# Shaping an antibody interface against human FDXACB1

Target, from ferredoxin-fold anticodon-binding domain-containing protein 1 (FDXACB1): LYPPCYVHDVSFWIDQKKGFDELEFHTVARAVSQDTIISIQFLSRFQHPKTQQVSLCYRLTYQTCDKALTQQQVASMQSQFRKEIQQHLYVIPR

Starting antibody Fv: VH: QVQLVQSGAEVKKPGATVKISCKVSGYTFTDYYMHWVQQAPGKGLEWMGRVDPEDGETKYDPKFQGRVTITADTSTDTAYMELSSLRSEDTAVYYCARDYYGDISYWRYFDYWGQGTLVTVSS VL: DIVMTQSPDSLAVSLGERATINCKSSQSVLYSNDNKNYLAWYQQKPGQPPKLLIYWASTRESGVPDRFSGSGSGTDFTLTISSLQAEDVAVYYCQQYYSTPTFGQGTKLEQL

Predicted complex (target, then binder):
Amino acid sequence: LYPPCYVHDVSFWIDQKKGFDELEFHTVARAVSQDTIISIQFLSRFQHPKTQQVSLCYRLTYQTCDKALTQQQVASMQSQFRKEIQQHLYVIPR
Amino acid sequence: QVQLVQSGAEVKKPGATVKISCKVSGYTFTDYYMHWVQQAPGKGLEWMGRVDPEDGETKYDPKFQGRVTITADTSTDTAYMELSSLRSEDTAVYYCARDYYGDISYWRYFDYWGQGTLVTVSS
Amino acid sequence: DIVMTQSPDSLAVSLGERATINCKSSQSVLYSNDNKNYLAWYQQKPGQPPKLLIYWASTRESGVPDRFSGSGSGTDFTLTISSLQAEDVAVYYCQQYYSTPTFGQGTKLEQL
Repeated sequence: LYPPCYVHDVSFWIDQKKGFDELEFHTVARAVSQDTIISIQFLSRFQHPKTQQVSLCYRLTYQTCDKALTQQQVASMQSQFRKEIQQHLYVIPR
Repeated sequence: QVQLVQSGAEVKKPGATVKISCKVSGYTFTDYYMHWVQQAPGKGLEWMGRVDPEDGETKYDPKFQGRVTITADTSTDTAYMELSSLRSEDTAVYYCARDYYGDISYWRYFDYWGQGTLVTVSS
Repeated sequence: DIVMTQSPDSLAVSLGERATINCKSSQSVLYSNDNKNYLAWYQQKPGQPPKLLIYWASTRESGVPDRFSGSGSGTDFTLTISSLQAEDVAVYYCQQYYSTPTFGQGTKLEQL
């Protein structure tokens, strides 16, 4: 029953000129969640057949050992993470 | 036919500043990063930094941070590298190089290079 | 920074013979998300800029002769010239682009 584990996926279009800085992606995730994100898993790459735009999808697992997380706290972290990656990594969340 | 044409050789004294130009043709200047690479005599290649000509964003190798400034002028399709506080170990050939416009990669290889600019720093 | 070490520092090879140049990275340059090795090879002749030969460890750049090939994965890479030509006399560099770009120290290839 405790501690709960929350899984949220994030997908986004990348800027193909800038490229995708995966190291910075991890850095942003740790900063926004204060290390509550314990796992970041690459799921897929998709290239749109008409536009040639590329999107990436990652799975984020939120959990703590010493404090209970609420669904609302995780939703807030996920929302902030989506905003931060757009600003810092030149991605467009989907 | 992509071309990167650099300014001519320079002789400088220690403590001076040099600014090298790299004029491009044959492609859309703002579509690719422009990089600068140093090659000292008898030594290998060292990456100095890069600029995105579209928005002016830069990244520099820590070895050169504080002394190097890389810029781009989209009105003339010309990139510049300025190196200040020159010392004798800065004697080298300097190259501009274009990276490949790629898939998802953040760092890339260099598909076209300028002809190089020799900078000699002597007292 | 990822350190790139080439071997040998120089070699001499007779025309028509095979030349082999090795490159070793201090950490893997294989990116698991796309399963690509972020490694390139360049040729540099005296007085000229480097010329791209190979990228993604084994993909030949357009216009590069078939005698040039790249192989290897992870940390160990090889550039092979199957039959040396006189115009292949040059210095060869490997370069990783998994992180901030770094180059090997170069391998000077001479004609015996």

The site centers on a target loop running from Q16 to D21, beside helical E22 and L23 and a strand surface bearing I14, F42 and R45. Initially, acidic residues of heavy-chain CDR-H2 meet target K17 and K18, CDR-H3 lies along the loop, and light-chain CDR-L1 reaches target E22 and F42.

All structures and binding effects described here are computed predictions, not measurements. Numbering is sequential along each chain, and each candidate is compared with the parent sequence, the best design so far.

## The light chain near target E22 and F42

Light-chain N33S/S99Y is predicted to be neutral. In CDR-L1, N33 hydrogen-bonds to target E22 and Y58 and rests against F42. Serine loses the Y58 bond, while the new CDR-L3 tyrosine meets target L23. These changes may offset each other, or both may matter little.

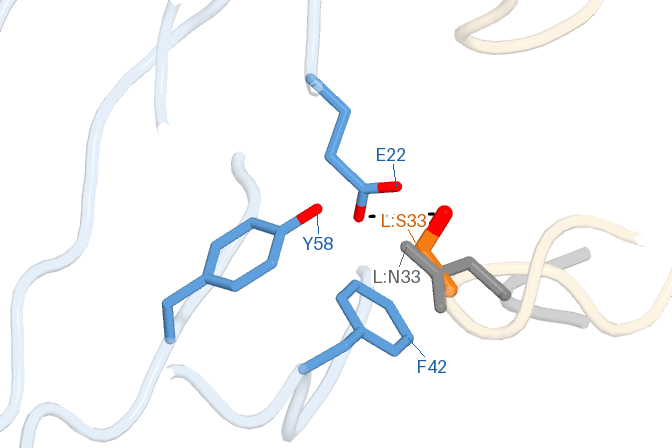
Light-chain N33S beside target E22, F42 and Y58, with the old side chain gray, the new one orange and target residues blue. Only one of the repeated predictions is pictured each time, with dashes for its possible hydrogen bonds; the description keeps to bonds found in a majority of the models.

Light-chain N33S/Y98W also ranks level with the parent sequence. Serine behaves as before, and tryptophan in CDR-L3 reaches target L23, whereas the tyrosine had no lasting contact. Again, an added aromatic contact brings no net gain.

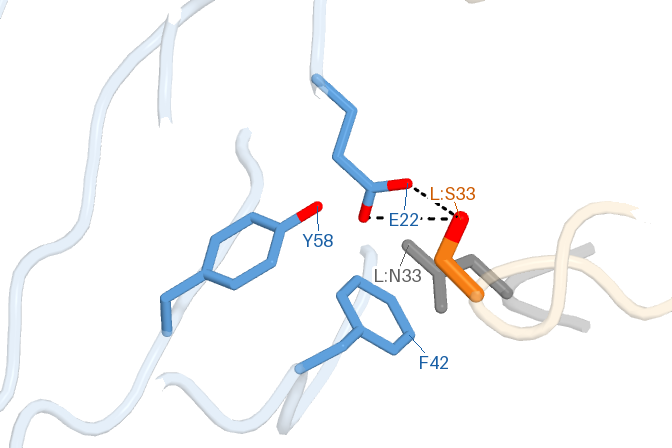
Light-chain N33S with target E22, F42 and Y58.

Light-chain N33S/T59E is predicted to be deleterious, though with some doubt. Here serine retains target F42 but bonds to neither E22 nor Y58, which may explain the decline. Position 59, in CDR-L2, has no stable target partner in either form.

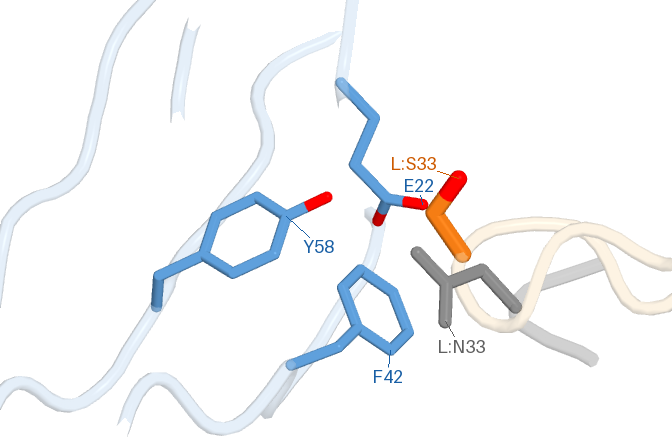
Target E22, F42 and Y58 around light-chain N33S.

Light-chain N33L is predicted to bind better. Leucine gives up asparagine's hydrogen bonds and lies against target F20 and F42. This lone mutation suggests that covering these aromatic rings is worth more than the polar contacts, which must compete with water. The candidate becomes the parent sequence.

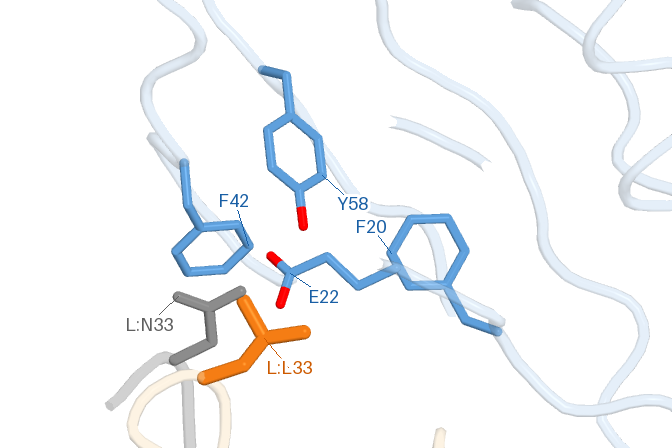
Light-chain N33L among target F20, E22, F42 and Y58.

## CDR-H2 and CDR-L1, flanking the target loop

Heavy-chain E54D/K59R with light-chain L33P ranks far higher. Proline keeps target F42 and exchanges F20 for L56. In CDR-H2, the shorter D54 loses the salt bridge to target K17, and R59 only grazes target D21.

Elsewhere, heavy-chain I104 gains contact with target R45, and heavy-chain Y106 meets target G19 and forms a backbone hydrogen bond with F20. Bonds from heavy-chain R108 to target Q16 and light-chain Y31 to target E22 disappear. The benefit may come from a better-seated CDR-H3, but this candidate alone cannot assign credit. All three mutations are carried forward.

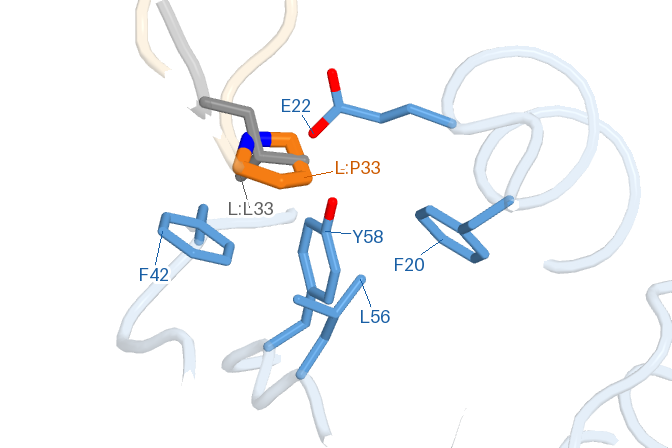
Light-chain L33P with target F20, E22, F42, L56 and Y58.

Heavy-chain D54E/R59K with light-chain P33F is expected to be a much weaker binder. Glutamate restores the salt bridge to target K17, and lysine finds no partner. Phenylalanine touches target E22 and F42 but leaves L56, while CDR-H3 loses its packing against target R45 and the bond from heavy-chain Y106 to target F20. The bulky ring plausibly disturbs the neighboring loop's fit.

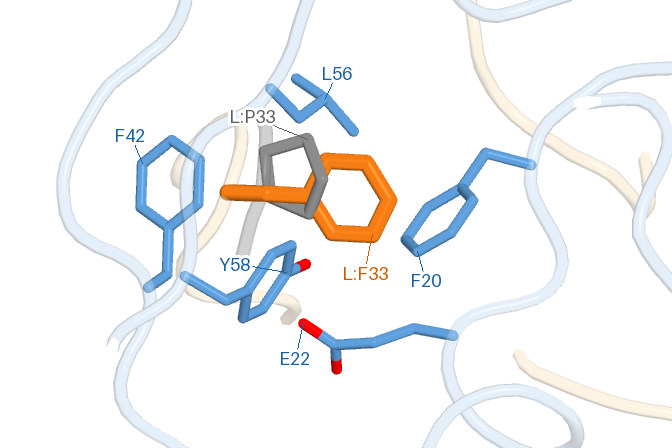
Light-chain P33F with target F20, E22, F42, L56 and Y58.

Heavy-chain D54E/R59K alone ranks lower. The salt bridge to target K17 returns and the glancing contact with target D21 goes, so an added salt bridge is no guarantee of improvement. The heavy-chain D54/R59 pair evidently contributes. Because the decline is smaller than with P33F included, light-chain proline also appears preferable to phenylalanine.

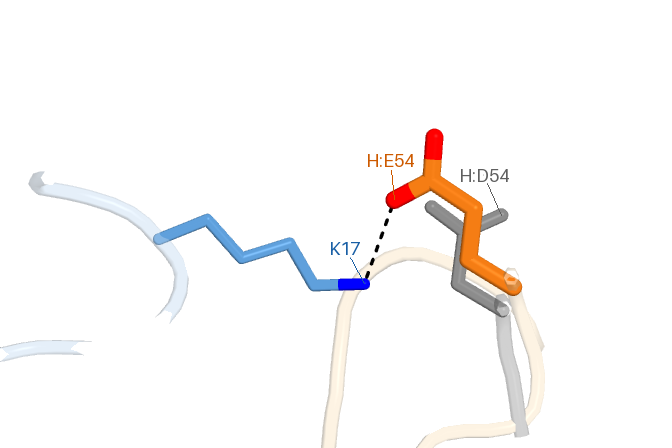
Heavy-chain D54E beside target K17.

## CDR-H3 and the neighboring light-chain loops

Heavy-chain I104Y/S105L/Y106N with light-chain Y31V/P33F is predicted to be strongly deleterious. In the parent sequence, heavy-chain I104 fits against target I14, R45 and V54; tyrosine leaves R45 and reaches D15 and Q16. Heavy-chain N106 bonds to the target K18 backbone but loses target Y90 and the backbone bond to F20, while position 105 stays peripheral.

Light-chain V31 loses tyrosine's packing and hydrogen bond with target F20, although light-chain F33 now touches that residue. A looser hold on the target loop is a likely cause, but no single mutation can be blamed.

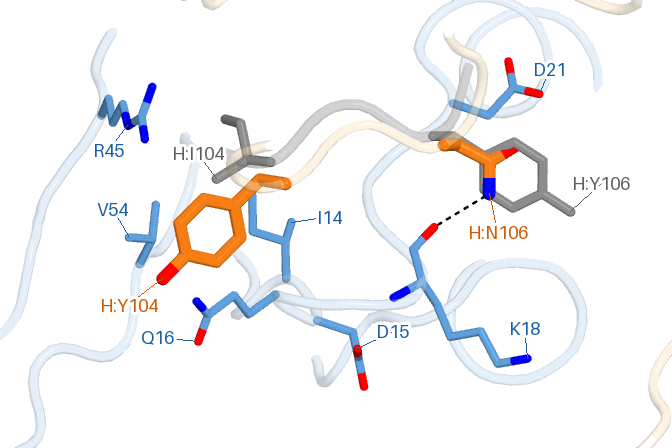
Heavy-chain I104Y/Y106N with target I14, D15, Q16, K18, D21, R45 and V54.

Heavy-chain Y33G/D103T with light-chain Y31I/S32L/Y98K ranks far lower. Glycine removes a CDR-H1 ring from target K18, and threonine cannot keep aspartate's salt bridge to target R45. Light-chain S32 and Y98 both hydrogen-bond to target E22 in the current parent sequence; their replacements do not, and isoleucine loses the bond to target F20. The combined loss of polar contacts and aromatic packing probably explains the result.

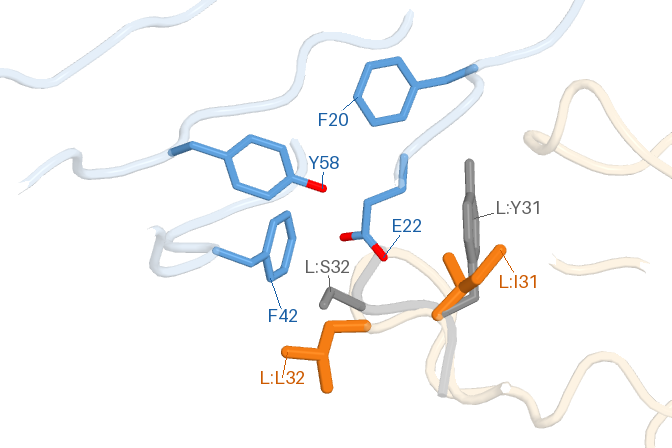
Light-chain Y31I/S32L near target F20, E22, F42 and Y58.

Heavy-chain G102P with light-chain Y38F/W56Y/S99G/T100H is predicted to bind slightly better. Of these positions, only light-chain 99 contacts the target, and glycine largely gives up serine's contact with target L23. Elsewhere, light-chain D34 gains a salt bridge to target R45, and heavy-chain R108 loses its bond to the target K17 backbone. The benefit is presumably indirect, perhaps through loop shape or stiffness. All five mutations enter the parent sequence.

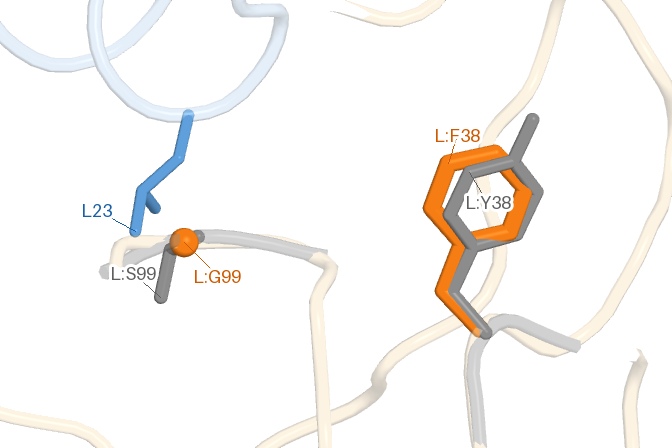
Light-chain Y38F/S99G shown with target L23.

For heavy-chain Y101Q with light-chain Y98H, the prediction is much worse binding. Heavy-chain Y101 lies across target Q16 and K17 and hydrogen-bonds to their backbone, whereas glutamine merely brushes K17. Histidine retains the bond to target E22 and contact with L23, but no longer packs against E22. Heavy-chain I104 and Y106 also lose their backbone bonds to target F20, suggesting that one or both replaced tyrosines help position CDR-H3.

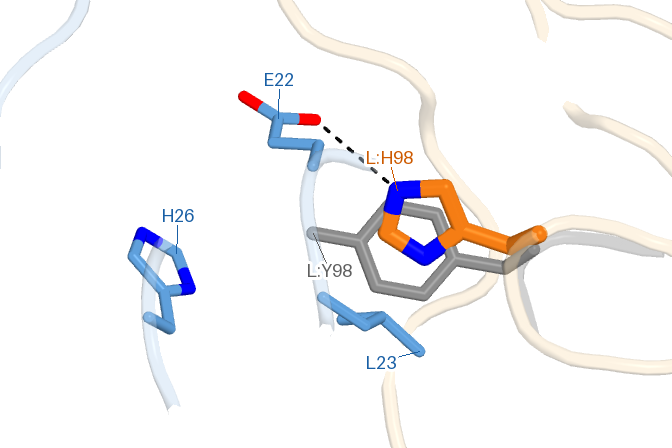
Light-chain Y98H beside target E22, L23 and H26.

## The rim around target K17, K18 and E22

Heavy-chain T30D with light-chain S32H is predicted to be neutral. In CDR-H1, position 30 loses its backbone hydrogen bond to target K17, while heavy-chain R108 gains bonds to the same target loop, possibly compensating. Histidine preserves serine's hydrogen bonds to target E22, as the earlier leucine did not.

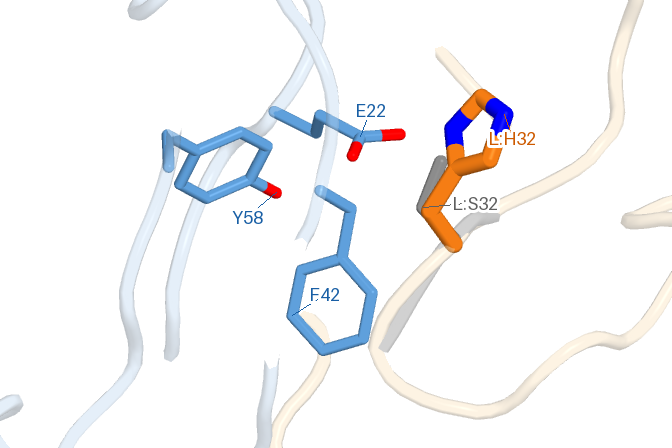
Light-chain S32H with target E22, F42 and Y58.

Heavy-chain R59K with light-chain S32H leaves the ranking essentially unchanged. Histidine again holds target E22 and F42, and neither basic residue at heavy-chain 59 engages the target consistently. This hints that position 54 matters more in the earlier D54E/R59K decline, although the backgrounds differ.

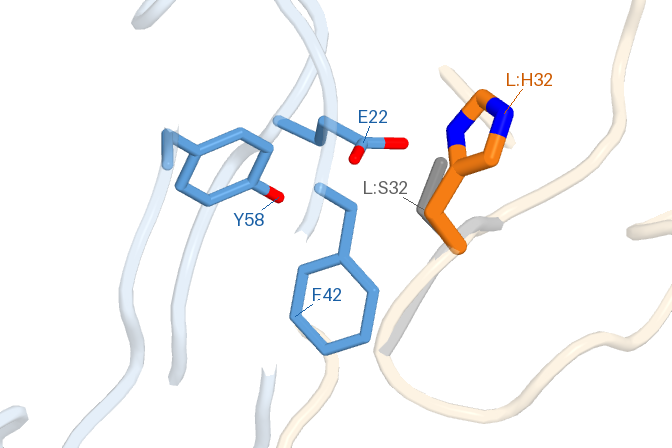
Target E22, F42 and Y58 around light-chain S32H.

Heavy-chain D55E with light-chain F38Y is expected to bind about as well as the parent sequence. The longer glutamate bridges to target K17 as well as K18, but heavy-chain D52 and E57 lose their bridges to K18. The acidic cluster seems simply to redistribute its contacts. Light-chain 38 remains without a stable partner.

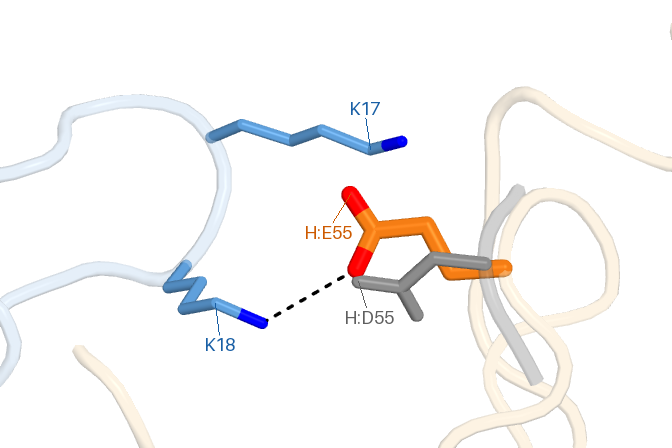
Heavy-chain D55E beside target K17 and K18.

Heavy-chain Y33F/V51I with light-chain F38Y is likewise predicted to be neutral. Phenylalanine rests against target K18, which tyrosine only skims in this parent sequence, so the hydroxyl appears dispensable. The other mutated positions make no lasting target contact. The bridge from light-chain D34 to target R45 disappears without evident net cost.

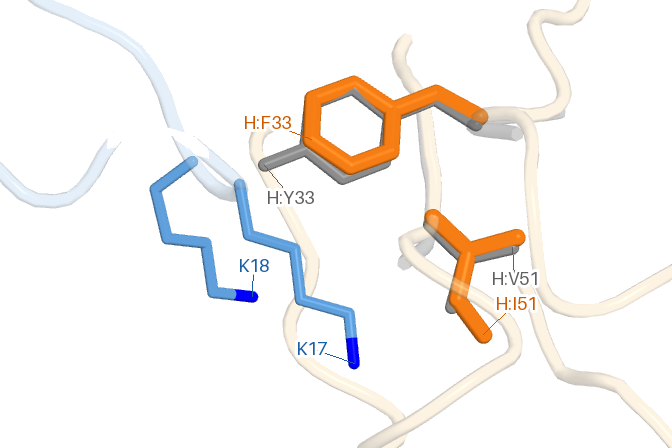
Heavy-chain Y33F/V51I with target K17 and K18.

## The interface as a whole

The best design carries heavy-chain E54D/K59R/G102P and light-chain N33P/Y38F/W56Y/S99G/T100H. It ranks far higher than the starting antibody, and its interface is modelled with confidence.

Its sequence: VH: QVQLVQSGAEVKKPGATVKISCKVSGYTFTDYYMHWVQQAPGKGLEWMGRVDPDDGETRYDPKFQGRVTITADTSTDTAYMELSSLRSEDTAVYYCARDYYPDISYWRYFDYWGQGTLVTVSS VL: DIVMTQSPDSLAVSLGERATINCKSSQSVLYSPDNKNFLAWYQQKPGQPPKLLIYYASTRESGVPDRFSGSGSGTDFTLTISSLQAEDVAVYYCQQYYGHPTFGQGTKLEQL

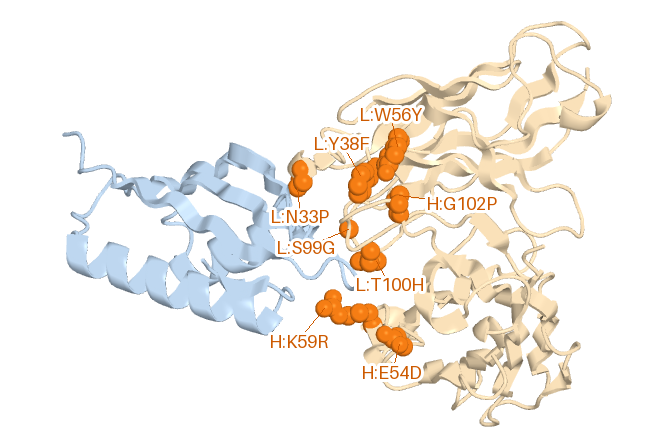
The final complex, with the target pale blue, the binder pale orange and side chains that differ from the start as orange spheres.

The predictions favor a CDR-H3 that pairs with the backbone of target F20, with aliphatic I104 and aromatic Y101 and Y106 on the heavy chain. Around it, they favor acidic partners for the target's basic residues: heavy-chain D103 for target R45, and a CDR-H2 cluster for K17 and K18. That cluster probably does best with aspartate at position 54, which bridges to target K17 in the final model.

On the light chain, they favor a compact nonpolar residue at 33, with proline against target F42 and L56 the best supported. Tyrosines at 31 and 98 and a hydrogen-bonding serine or histidine at 32 suit the surface around target F20 and E22.

Most of these preferences are inferred from grouped mutations. Taken together, the predictions argue against phenylalanine at light-chain 33, replacing the central tyrosines, or accepting new peripheral contacts at the expense of backbone pairing with target F20.